Mutating a minibinder against a Hyphomonas host attachment family protein

The target, a host attachment family protein from Hyphomonas sp. (possibly a single domain of it): MKLKTGTWVLVADGGRGIIFENEGTAAAPKLKIVRDYDEPHARNSDLGEDKPPRAFSPADGRRASLEGTDLHQVAEDRFINRIAHDLSEAAARNAFRELVVAASPNALGTFRKAARAELSDRVVIWLDKDLTKHPVAGITAAVIKALEDSTSG

The starting binder, 88 residues long: MTEKELEDQLQALKAIALQKAYDRAEAEGISPELAQEFMSVTRKAFRENLKVAEDLIRRGASKEELLAFTDRLVDESLEKAKEIKAAQ

The site centers on the target strand running from K32 to D38, with R16, R82 and the stretch from K133 to V136 nearby. The binder meets it with helices 1 and 2. Every structure and binding outcome here comes from computation, not experiment. Each variant is made from the running best, initially the starting binder.

1. L to K at position 18, in helix 1, replaces a leucine resting against target D36. Compared with the running best, its predicted binding is far worse. No reliable pose emerges. Lysine next to aspartate sounds attractive, but this spot may need nonpolar bulk and be too enclosed for a charge. L18 stays.

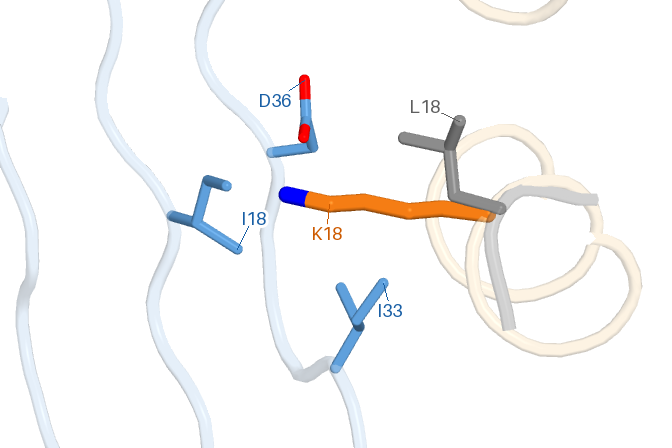
L to K at 18, overlaid on the earlier pose near target I18, I33 and D36, with the old side chain gray, the new one orange and target residues blue. Each close-up shows one of several predicted models, with close polar atoms joined by dashes; only those that persist from model to model count as bonds in the text.

2. A to G at position 15, in helix 1, removes a methyl group that sits against target I33. The way I see it, this is a large predicted loss for binding. Glycine only grazes I33, and binder R43 stops packing against target D36. Losing a snug hydrophobic contact and loosening the helix could both contribute. A15 stays.

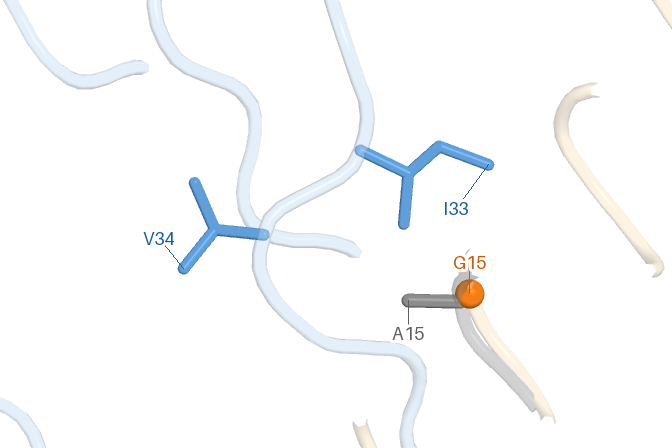
A to G at 15, with target I33 and V34.

3. P to D at position 32, in helix 2, changes a proline with no consistent target contact. When you put it into the binder, modelled affinity rises. The aspartate just brushes target P135, which hardly explains the gain, though a negative charge often stabilizes the start of a helix. This becomes the running best.

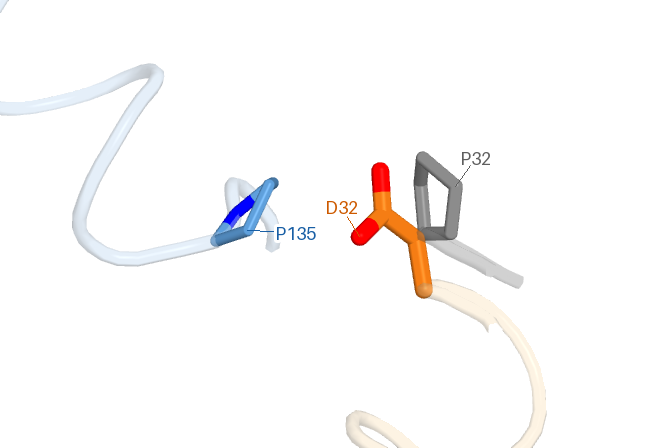
P to D at 32, with target P135.

4. K to L at position 14, in helix 1, replaces a lysine that lies against target D36, forms a salt bridge with it and hydrogen-bonds to its backbone. This variant's predicted affinity sinks far below the running best. Leucine keeps only the packing, and although binder Q11 picks up a hydrogen bond to the D36 backbone, that apparently cannot replace the lysine's charged tip. K14 stays.

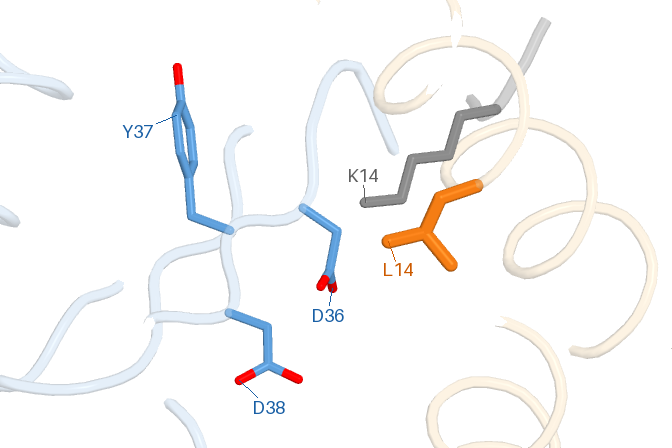
K to L at 14, with target D36, Y37 and D38.

5. R to L at position 47, in helix 2, replaces an arginine that pairs with target D38 and leans on P40. Basically, this pushes computed binding downward. Leucine makes no lasting target contact, probably because it lacks both the reach and the charge. R47 stays.

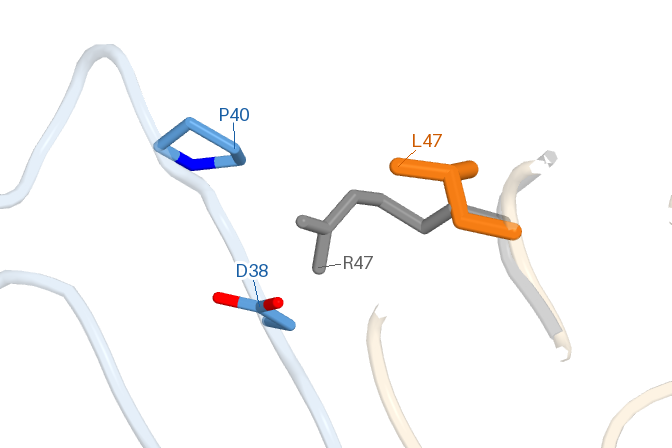
R to L at 47, with target D38 and P40.

6. This variant combines K to R at position 4, K to R at 14, Q to K at 19 and R to E at 43. Beforehand, K4 pairs with target E89, K14 grips target D36, and Q19 lies along target K32 while hydrogen-bonding to the I33 backbone. R43 pairs with D36 and sits against target R16 despite their like charges. The set is worth a look, because it is predicted to impair binding severely. The binder adopts a different pose: R4 bonds with target D38 and the G15 backbone, R14 skims target P53, K19 meets target F56, G61 and A64, and E43 has no stable partner. Reversing a charge beside D36 is a plausible culprit, but no mutation is isolated. None is kept.

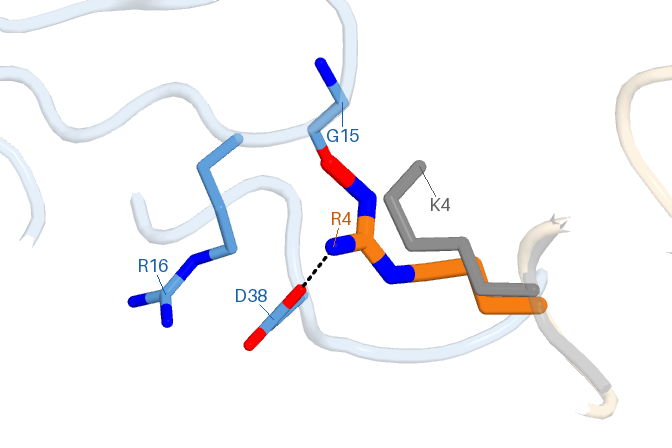
K to R at 4, with the old binder overlaid on the new pose, near target G15, R16 and D38.

7. R to K at position 47 keeps the charge of the arginine contacting target D38 and P40. Against the running best, predicted binding is judged worse. Lysine makes only glancing contact with either, although a salt bridge appears between binder E26 and target K30. Taken with the leucine result, this suggests arginine's length and broad guanidinium group matter, beyond charge alone. R47 stays.

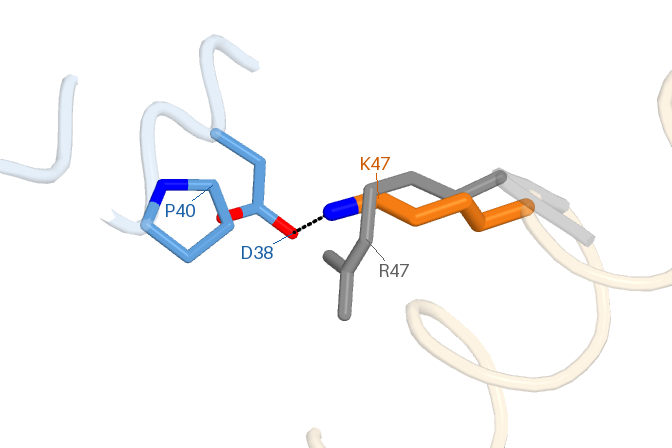
R to K at 47, with target D38 and P40.

8. Here D to S at position 8 comes with L to A at 18, Q to R at 36 and R to Y at 47. Going in, D8 pairs with target R35, L18 rests against target D36, Q36 hydrogen-bonds to the target K133 backbone, and R47 holds target D38 and P40. I read the prediction as a heavy loss for binding. The model finds no dependable pose. Removing salt bridges and shrinking L18 could all hurt, but the blame cannot be divided. The set is dropped.

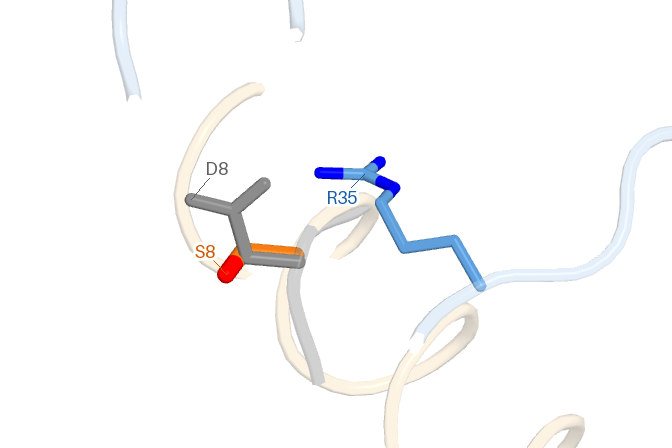
D to S at 8, overlaid on the earlier pose, with target R35.

9. Y to F at position 22, in helix 1, takes the hydroxyl off a ring lying against target V136. With this in the binder, predicted affinity falls. Phenylalanine still meets V136, so the contacts don't explain the drop. Perhaps a polar group helps here. Y22 stays.

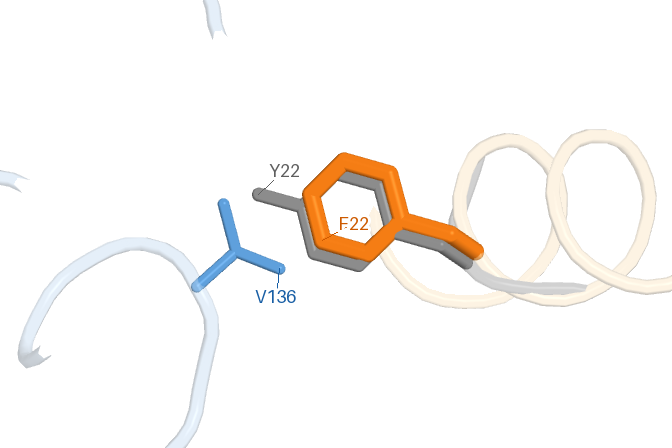
Y to F at 22, with target V136.

10. Q to E at position 36, in helix 2, replaces the glutamine hydrogen-bonded to the target K133 backbone. This variant's computed affinity stays about level with the running best. Glutamate loses that bond and only brushes K133, while binder E7 and E26 gain salt bridges to target R82 and K30. Either the hydrogen bond is worth little or those pairs offset it. Q36 stays.

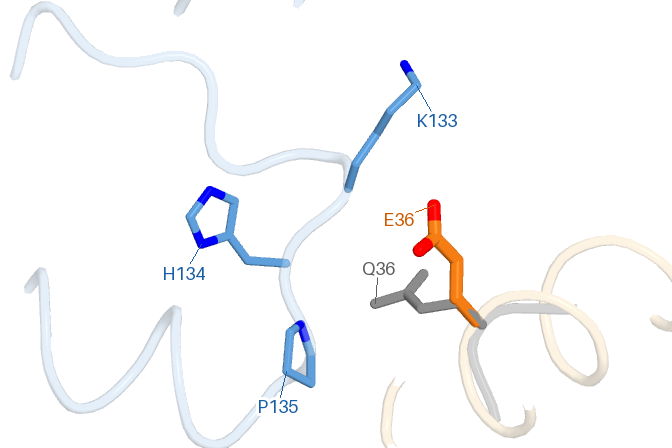
Q to E at 36, with target K133, H134 and P135.

11. Q to M at position 11, in helix 1, changes a glutamine lying against target R35. Basically, this nudges nothing out of place on paper and pushes predicted binding upward. Methionine keeps the R35 contact and also reaches target Y37. A flexible nonpolar chain likely suits the arginine's hydrocarbon stem and the aromatic ring. This becomes the running best.

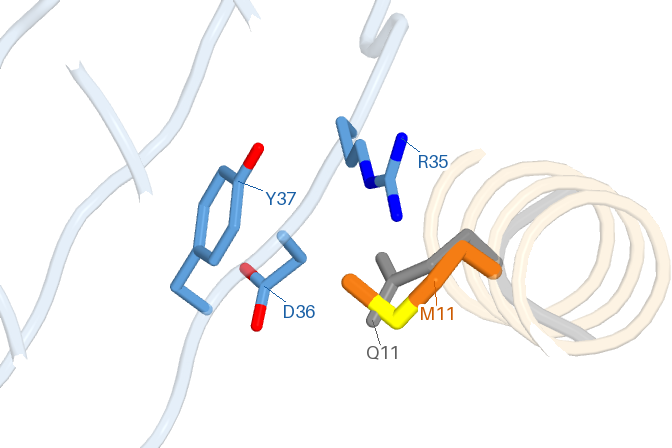
Q to M at 11, with target R35, D36 and Y37.

12. K to N at position 14 again replaces the lysine bonded to the side chain and backbone of target D36. This one is worth a look, because it sharply impairs modelled binding. Asparagine scarcely reaches D36. Since leucine also fares badly, neither polarity nor packing alone seems enough, and the position probably needs length and positive charge together. K14 stays.

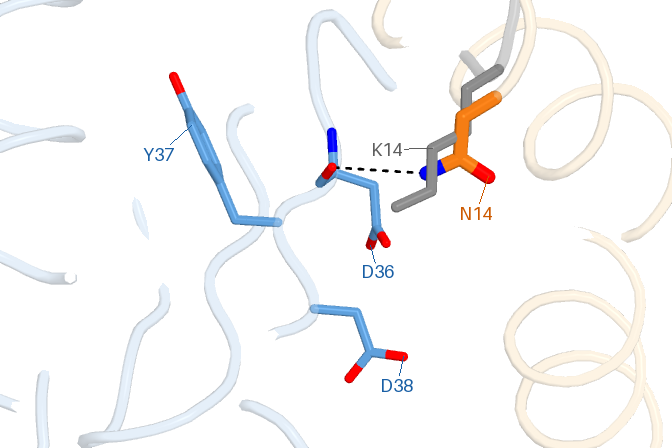
K to N at 14, with target D36, Y37 and D38.

13. E to R at position 26, in helix 1, reverses the charge of a residue with no persistent target contact in the running best. The comparison predicts far worse binding. Arginine finds no partner either, and the only new contact is binder R43 against target R16, so direct contacts don't account for it. E26 does pair with target K30 in some variants, which suggests arginine may face repulsion there. E26 stays.

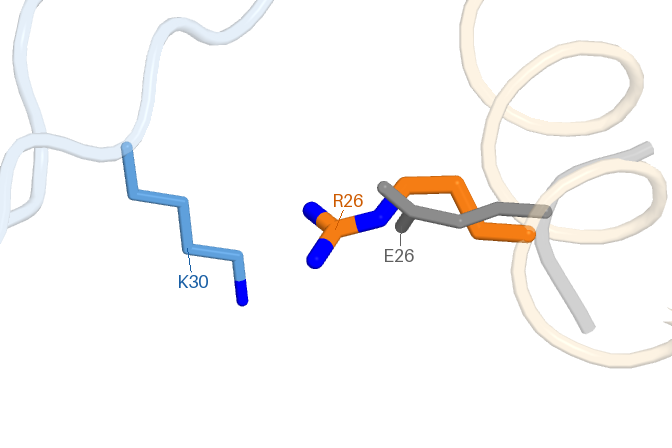
E to R at 26, with target K30.

14. This variant has I to T at position 16, A to E at 35, Q to L at 36 and E to K at 79. Of the old residues, only Q36 consistently contacts the target, through the K133 backbone. The way I see it, the set is a predicted gain for binding. L36 lies across target K133, H134 and P135, while E35 meets P135 and hydrogen-bonds to the target V136 backbone. Binder D32 also settles against P135, whereas T16 and K79 have no steady partners. Fuller coverage of this loop is the likely reason, though no single mutation can take the credit. All four carry forward in the new running best.

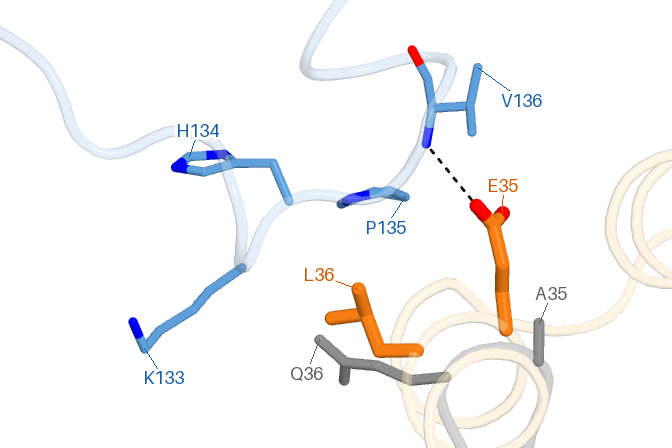
Q to L at 36 and A to E at 35, with target K133, H134, P135 and V136.

15. Y to T at position 22 puts a small side chain in place of the ring against target V136. When you put it into the binder, predicted affinity roughly holds. Threonine still contacts V136, though binder E35 loses its hydrogen bond to that residue's backbone. The ring seems dispensable. Threonine has the hydroxyl phenylalanine lacks, but they are tested in different backgrounds, so that link is tentative. Y22 stays.

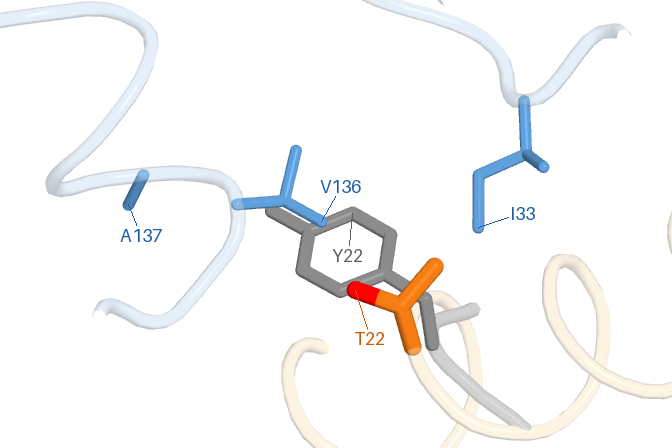
Y to T at 22, with target I33, V136 and A137.

The overall best is variant 14, with a confidently modelled interface and far better predicted binding than the start. It carries M11, T16, D32, E35, L36 and K79: MTEKELEDQLMALKATALQKAYDRAEAEGISDELELEFMSVTRKAFRENLKVAEDLIRRGASKEELLAFTDRLVDESLKKAKEIKAAQ

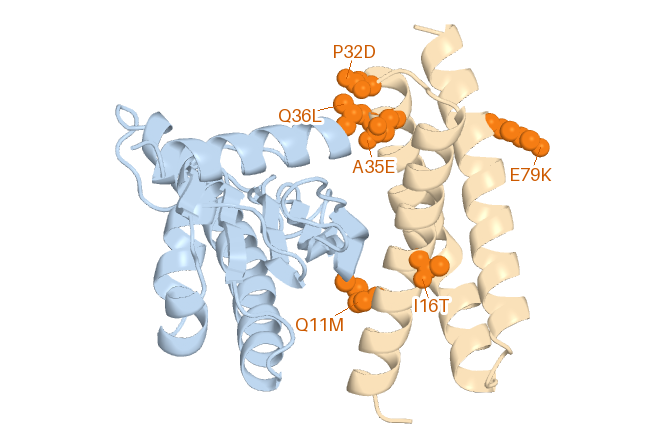
The final complex, with the target pale blue, the binder pale orange and side chains that differ from the start as orange spheres.

So what does this target want? The predictions favor long, positive side chains facing its acidic strand residues: lysine at binder 14 for target D36 and arginine at 47 for D38. Binder R43 also pairs with D36, though it is never tested alone. Along the same strand they favor nonpolar contact, with methionine at 11 for target R35 and Y37, alanine at 15 near I33 and leucine at 18.

At the target's K133 to V136 stretch, the predictions favor binder D32, E35 and L36 as a group, with tyrosine or threonine at 22. Binder K4, E7, D8 and E26 complement target E89, R82, R35 and K30, and Q19 bonds to the I33 backbone, although most of these lack individual tests.

The predictions argue against neutral side chains at 14, lysine or leucine at 47, glycine at 15, a positive charge at 18 or 26, and phenylalanine at 22.